Scientist: The target is PerR, the FUR-family peroxide stress regulator from Streptococcus: MEKDRMALEAYETVLEHLRSKHIRITETRKAIIRYMIATKSHPSAEMIYEDLLPDFPSMSLATVYNNLKVLVDEGFVTELKLCNYSTTYYDFLGHHEVHIACEKCGKITDFLDGDLRDMYQEASQQTGYKVTRSQVMLYGLCPDCQAKERG

The starting design is a 90-residue minibinder: MKMTIEEFMKEKGLNTEEQLKILLEDFFDIVETLVIYDPNDENFKPYFGDFFQQMFDFFKANYDEVEEILYEDYDVEELLEAYEKYDENQ

The predicted pose of the binder on its target:
């Protein structure tokens, strides 16, 4: 219930912003926004396309890519481009998040750390800024890739 | 050489007018970004590709019918002109 309420509030915030910019709210755009808010993964445009195609059989991959680009340009989605990988992954900006990318296989894992949340408060106290969001990308080796190097 | 609405729908696997309407809206929504954003902003470049060029040729050939399907919610002539100017500069 609380999760559904937060998702609805995020959704309405995005729609209100797009309307203020005179960007139309079409069914396909709504579907992509809902998808990005609800997902727990870091999808590529192709993954989003494949998941939405049953509901929108006329939708093209170009439509998905361009809608994601609008959301990136308007500050709601971040492009996650990994070293040594050509595929772009996408993440919806809701709150402070830390991502850890495997430099070998490209797996992206979310990391929520209480210390990072405390840094938000400490930064506000030290600088006088009202800190509202952060974005952090860490790089390393996932457990599977570590195991492969040892085995 | 010009493809009719029915031929286009068969080629794209569209079974209903609503599916065609969604595709048309998707195309014109992206074209509207050319009106909304500064076309000289190098940081924003919508992706149109060969798919959208094929759509453009179809829409020009079927302009009146496309406009009717969209219930005049879009200024189709203005948007097609915006796309043409963008395409000529690429």

Where do they meet?

Colleague: The site spans target helices bearing T28, R29, A62, T63, Y65, N66 and K69, and loops around R24 and S58. The binder faces it mainly with helices 2 and 3 and the loop between them. All structures and binding changes here are computer predictions, not laboratory measurements. Each candidate is compared with the parent, the best design so far.

Scientist: What happens with Q19L and Y74R together?

Colleague: The pair is predicted to weaken binding. In the parent, Q19 of helix 2 rests on target P57 and makes a backbone hydrogen bond with S58, while the loop residue Y74 lies against target R24. An arginine there might repel R24, but the candidate has no reliable pose, and either edit could be responsible.

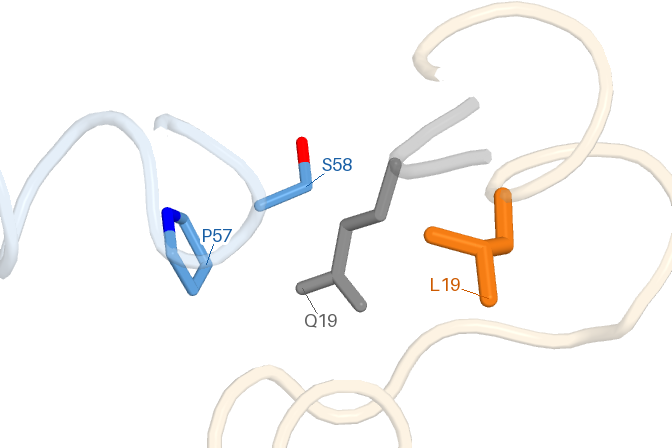
Q19L beside target P57 and S58, overlaid on the parent's pose, with the old side chain gray, the new one orange and target residues blue. Dashes in these pictures mark polar contacts in a single prediction; some don't hold up in repeat predictions, and the text doesn't count them.

Scientist: And L23H, in helix 2?

Colleague: Weaker binding is predicted. The parent's L23 touches target S58, and with the more polar histidine the binder's placement becomes uncertain.

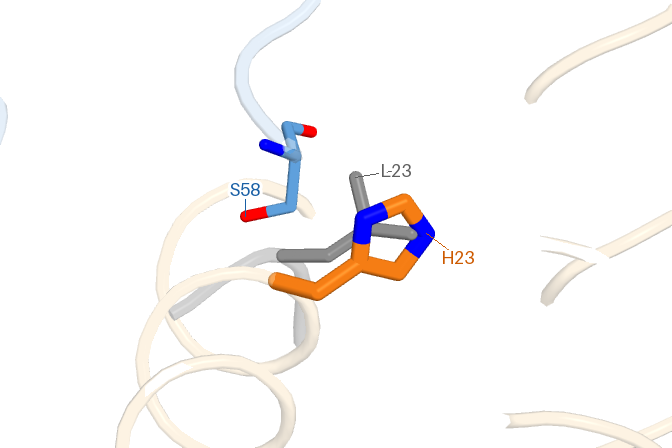
L23H with target S58.

Scientist: What about L23I at the same position?

Colleague: That is also predicted to weaken binding, again without a dependable pose. Isoleucine is just as hydrophobic as leucine, so polarity cannot explain both results. Leucine's shape or its greater helix preference may matter beside target S58.

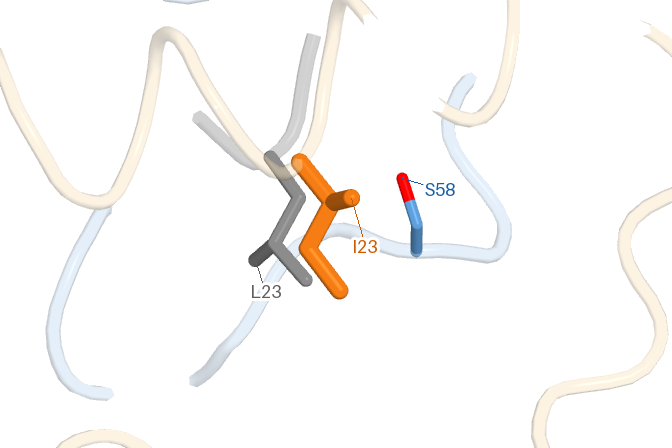
L23I with target S58.

Scientist: How do D29Y and F44E fare?

Colleague: They are predicted to weaken binding sharply. The parent's D29 hydrogen-bonds to target T26, and its loop residue F44 lies on target K69 and D73. A bulky ring may crowd the first spot, or glutamate may repel target D73, but no trustworthy pose emerges to tell us.

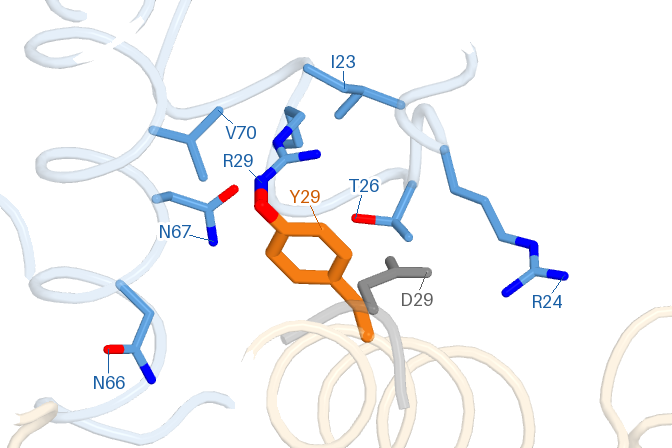
D29Y among target residues including R24, T26, R29 and N66.

Scientist: Suppose we take D26Q with Y37W.

Colleague: Expect a large loss in predicted binding. Both sit in helix 2, where D26 hydrogen-bonds to target T28 and nestles against T63, and Y37 hydrogen-bonds to target E74. Glutamine is longer and uncharged, and tryptophan lacks the hydroxyl, so both bonds could suffer. The new arrangement is unresolved.

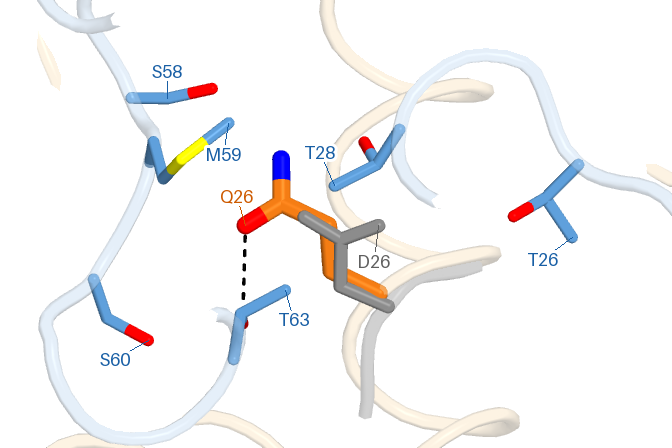
D26Q with nearby target residues including T26, T28 and T63.

Scientist: What does I22L do?

Colleague: Predicted binding is essentially unchanged. In helix 2, I22 only grazes target T28 and S58, and leucine just brushes S58. Binder K45 gains a backbone hydrogen bond with target K69, to no evident benefit. The parent stays.

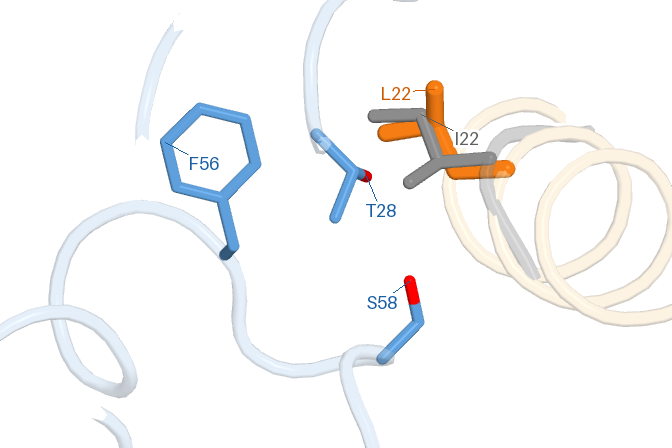
I22L near target T28, F56 and S58.

Scientist: Then D29K with Y47V?

Colleague: That combination is predicted to weaken binding greatly. The parent's Y47, in helix 3, covers target A62 and Y65 and makes a backbone hydrogen bond with N66. Valine offers much less surface, while lysine replaces the aspartate bonded to target T26 and brings positive charge near target R29. Both are plausible causes, with no firm pose to check.

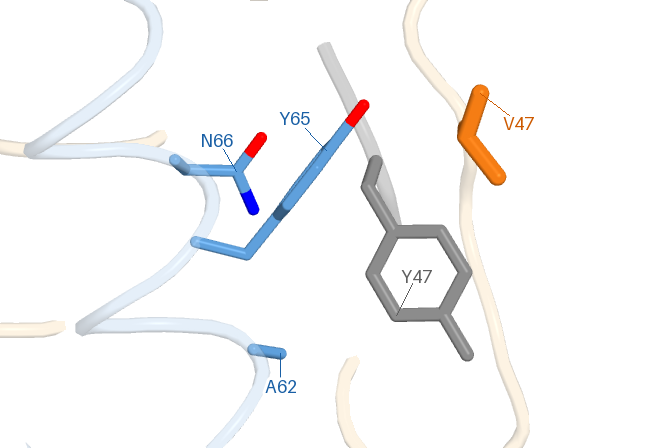
Y47V overlaid on the parent's pose, with target A62, Y65 and N66.

Scientist: How about Q19I and F44L?

Colleague: Binding is predicted to be much weaker. Isoleucine replaces the polar glutamine by target P57 and S58, and leucine replaces the ring on target K69 and D73. The complex cannot be modelled with confidence, and the two effects cannot be separated.

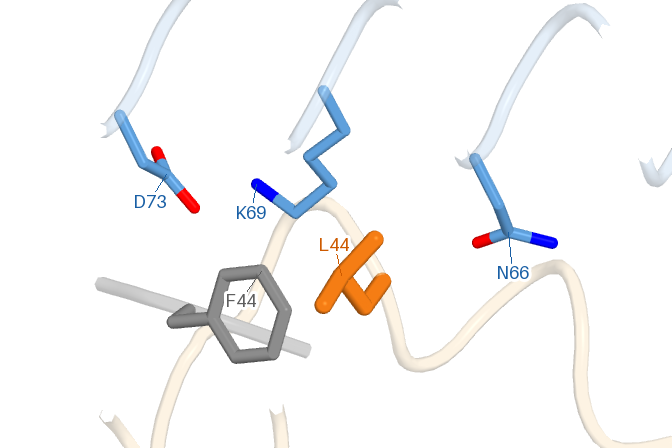
F44L overlaid on the parent's pose, with target N66, K69 and D73.

Scientist: What comes of I36R with Y47F?

Colleague: This candidate is predicted to strengthen binding and becomes the parent. Without the hydroxyl, F47 gives up the bond with target N66 and packs against L61 as well as A62 and Y65, a patch that plausibly suits a nonpolar ring. In helix 2, I36 only skims target K21 and H22, and R36 finds no lasting partner.

The interface also shifts. Binder T33 gains a hydrogen bond to target N66, and binder N43 and F44 reach target Y65. Binder L23, E32 and F52 lose their packing on target S58, R24 and A62, respectively. Neither edit can take sole credit.

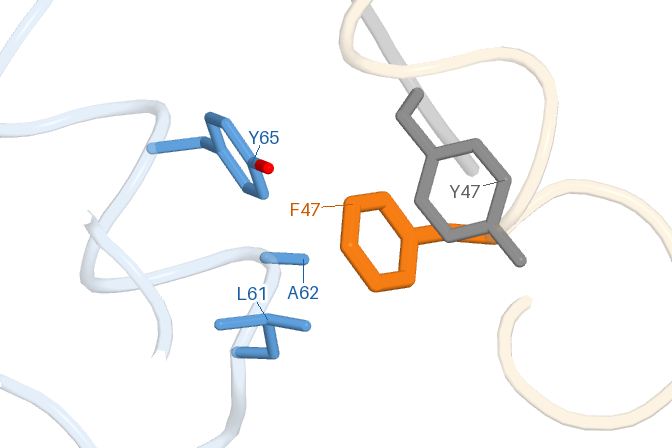
Y47F with target L61, A62 and Y65, the old binder overlaid on the new pose.

Scientist: From that parent, what about Q19R and D41M?

Colleague: Together they are predicted to weaken binding. R19 keeps glutamine's contacts with target P57 and S58. In the binder's loop, however, D41 forms a salt bridge with target K69, and uncharged methionine holds no contact there. That lost charge pair is the likelier cause, though binder N43 also leaves target Y65 as binder Y37 gains packing on target D73.

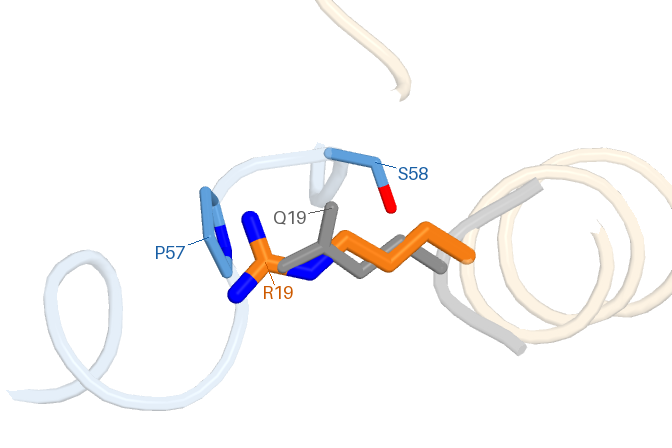
Q19R with target P57 and S58.

Scientist: And E25S alone?

Colleague: It is predicted to weaken binding. Neither side chain has a persistent contact with the target, so the contacts do not explain it. Serine might make helix 2 less stable.

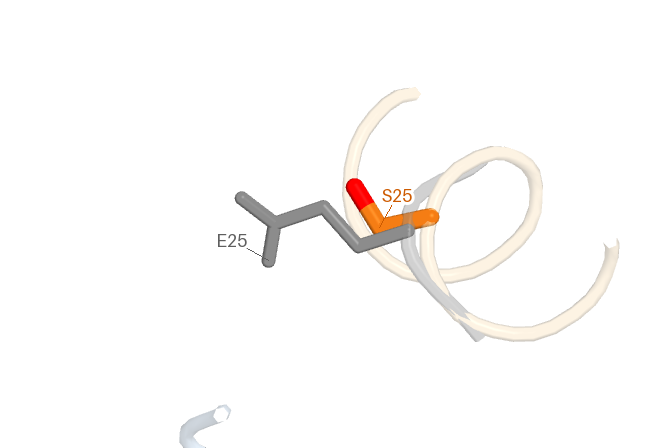
E25S, with no target residue close enough to draw.

Scientist: What of F51L and D73Y, both in helix 3?

Colleague: Predicted binding weakens. The parent's F51 leans on target S60, and its D73 makes a backbone hydrogen bond with target R24. Neither replacement stays in contact. Leucine may lack the ring's reach, and tyrosine removes a negative charge near an arginine.

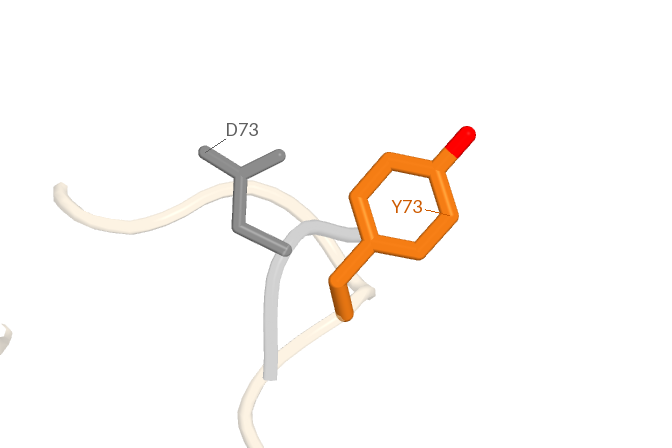
D73Y, with no target residue near enough to show.

Scientist: How do the loop edits D38G and F44K turn out?

Colleague: They are predicted to strengthen binding, and both pass into a new parent. G38, like the aspartate, only grazes target K69, and K44 abandons phenylalanine's packing on target Y65 and N66. Binder N43 leaves Y65 too.

The gains lie in helix 2, where D26 adds a hydrogen bond to target T63 and R36 bonds to the backbone of target K21 and H22. Perhaps a more flexible, less hydrophobic loop lets that helix settle. The ring at 44 is evidently dispensable in this setting.

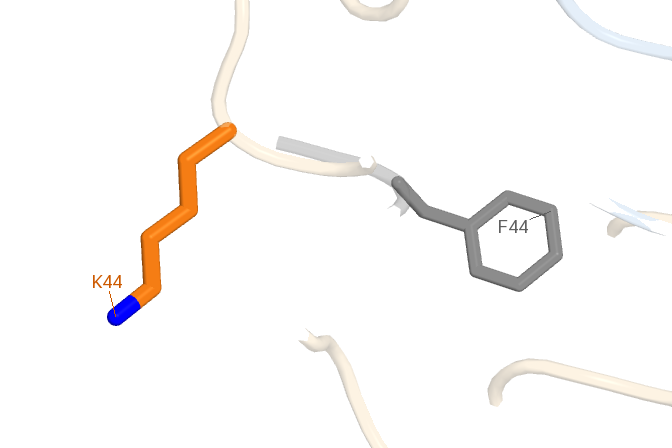
F44K, with the old binder overlaid on the new pose and no target residue close enough to draw.

Scientist: What follows from D26Y with N40A?

Colleague: A steep drop in binding is predicted. The parent's compact D26 hydrogen-bonds to target T28 and T63, where tyrosine probably fits badly. Alanine also shortens N40, a loop residue resting on target K69. No convincing pose is found.

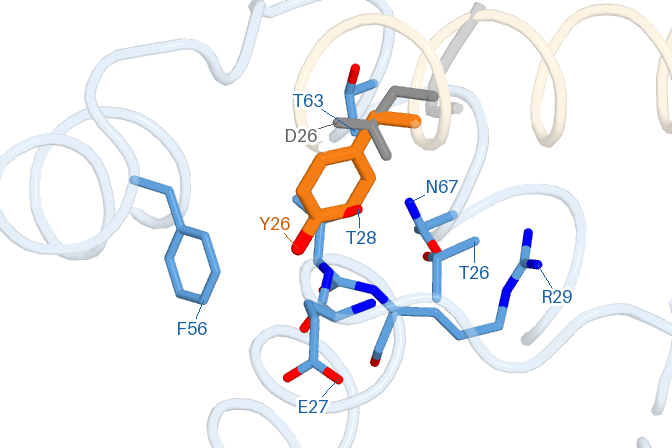
D26Y overlaid on the parent's pose, with target residues including T28, R29 and T63.

Scientist: And the neighbouring edits D29A and I30D?

Colleague: Predicted binding stays about level, so the parent is kept. A29 gives up a salt bridge with target R29 and a hydrogen bond to N66. D30 trades isoleucine's packing on target A62 and N66 for close contact and hydrogen bonds with T63 and N66. Meanwhile, binder D26 and T33 lose their bonds to those same residues. The relocated carboxylate seems to compensate without adding anything overall.

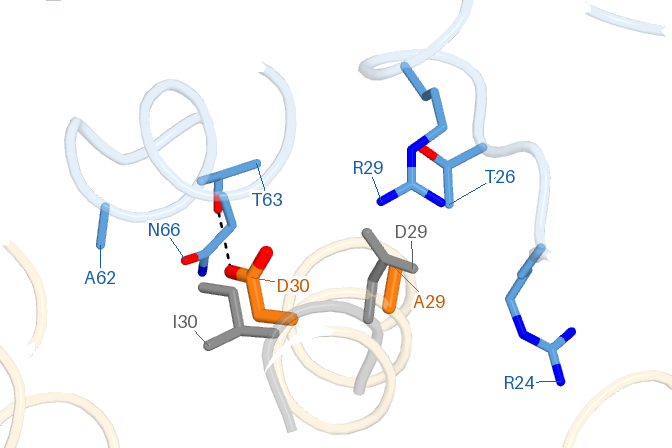
I30D and D29A with target residues including R29, A62, T63 and N66.

Scientist: What happens with D26T and F47Y?

Colleague: The pair is predicted to weaken binding severely, and the pose becomes unreliable. Threonine is shorter than aspartate and uncharged, so it may not sustain the bonds to target T28 and T63. Tyrosine restores a hydroxyl to the ring lying on target L61 and Y65. Every replacement of binder D26 has fared badly, though always alongside another edit.

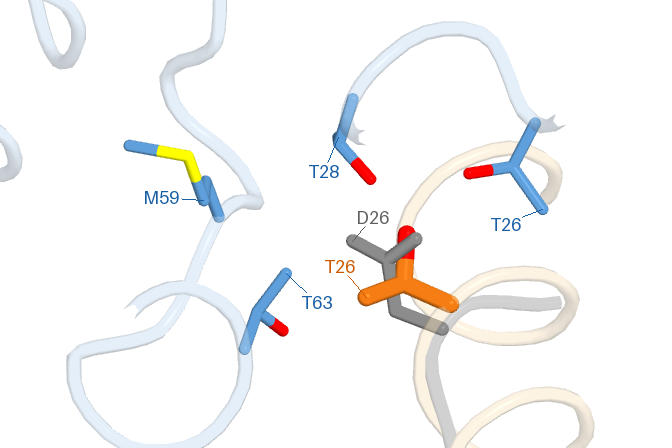
D26T overlaid on the parent's pose, with target T26, T28, M59 and T63.

Scientist: What about N43S, in the loop?

Colleague: It is predicted to strengthen binding greatly and is carried forward. Neither asparagine nor serine keeps a contact with the target. Binder I22 gains packing on target S58 as binder L14 loses it, and binder D26 drops its bond to target T63. These shifts do not explain so large a gain; serine may favor a better loop shape.

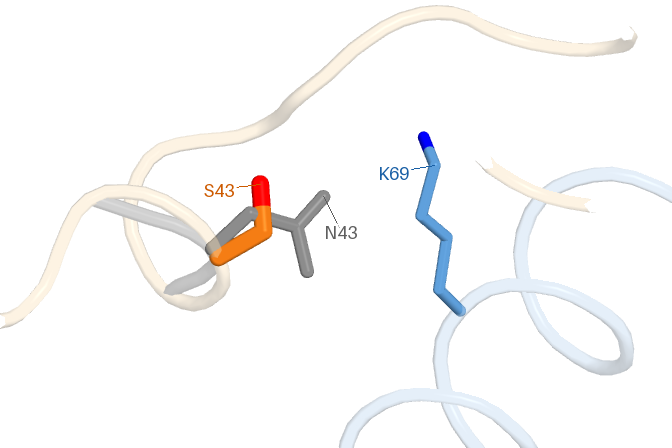
N43S near target K69.

Scientist: Which design is best overall?

Colleague: That candidate, which carries I36R, D38G, N43S, F44K and Y47F. It has a confidently modelled interface and is predicted to bind far more strongly than the starting design: MKMTIEEFMKEKGLNTEEQLKILLEDFFDIVETLVRYGPNDESKKPFFGDFFQQMFDFFKANYDEVEEILYEDYDVEELLEAYEKYDENQ

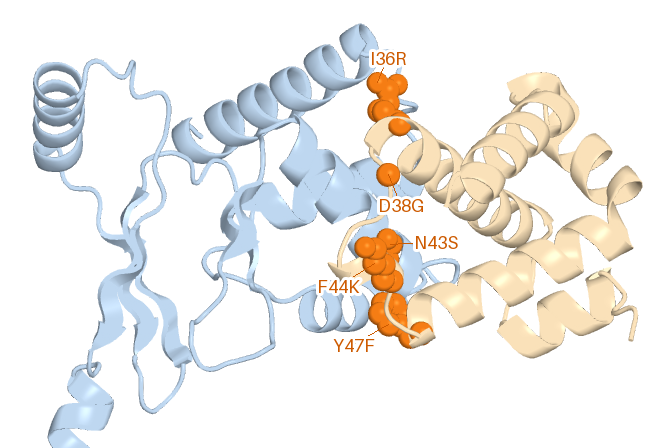
The whole final complex, with the target pale blue, the binder pale orange and side chains that differ from the start as orange spheres.

Scientist: So what does this target want from a binder?

Colleague: The predictions favor a largely polar, acidic face on helix 2. Binder D26 fits against target T28 and T63, D29 pairs with target R29, E32 with target R24, and T33 hydrogen-bonds to target N66. Further along, binder R36 reaches the backbone of target K21 and H22, and binder Y37 spans target K69 to E74. Binder Q19 holds the edge at target P57 and S58, while binder D73 and Y74 meet target R24.

Nonpolar packing comes from binder I30 on target A62 and N66, and from binder F47, F48 and F51 across target S60, L61, A62 and Y65. In the connecting loop, the predictions favor serine at 43 and the pairing of glycine at 38 with lysine at 44, probably for their effect on its shape.

They argue against histidine or isoleucine at binder position 23 and serine at 25. From paired edits, and so less certainly, they also discourage replacing binder D26 or D41, putting a bulky or positive side chain at 29, and shrinking the rings at 47 and 51.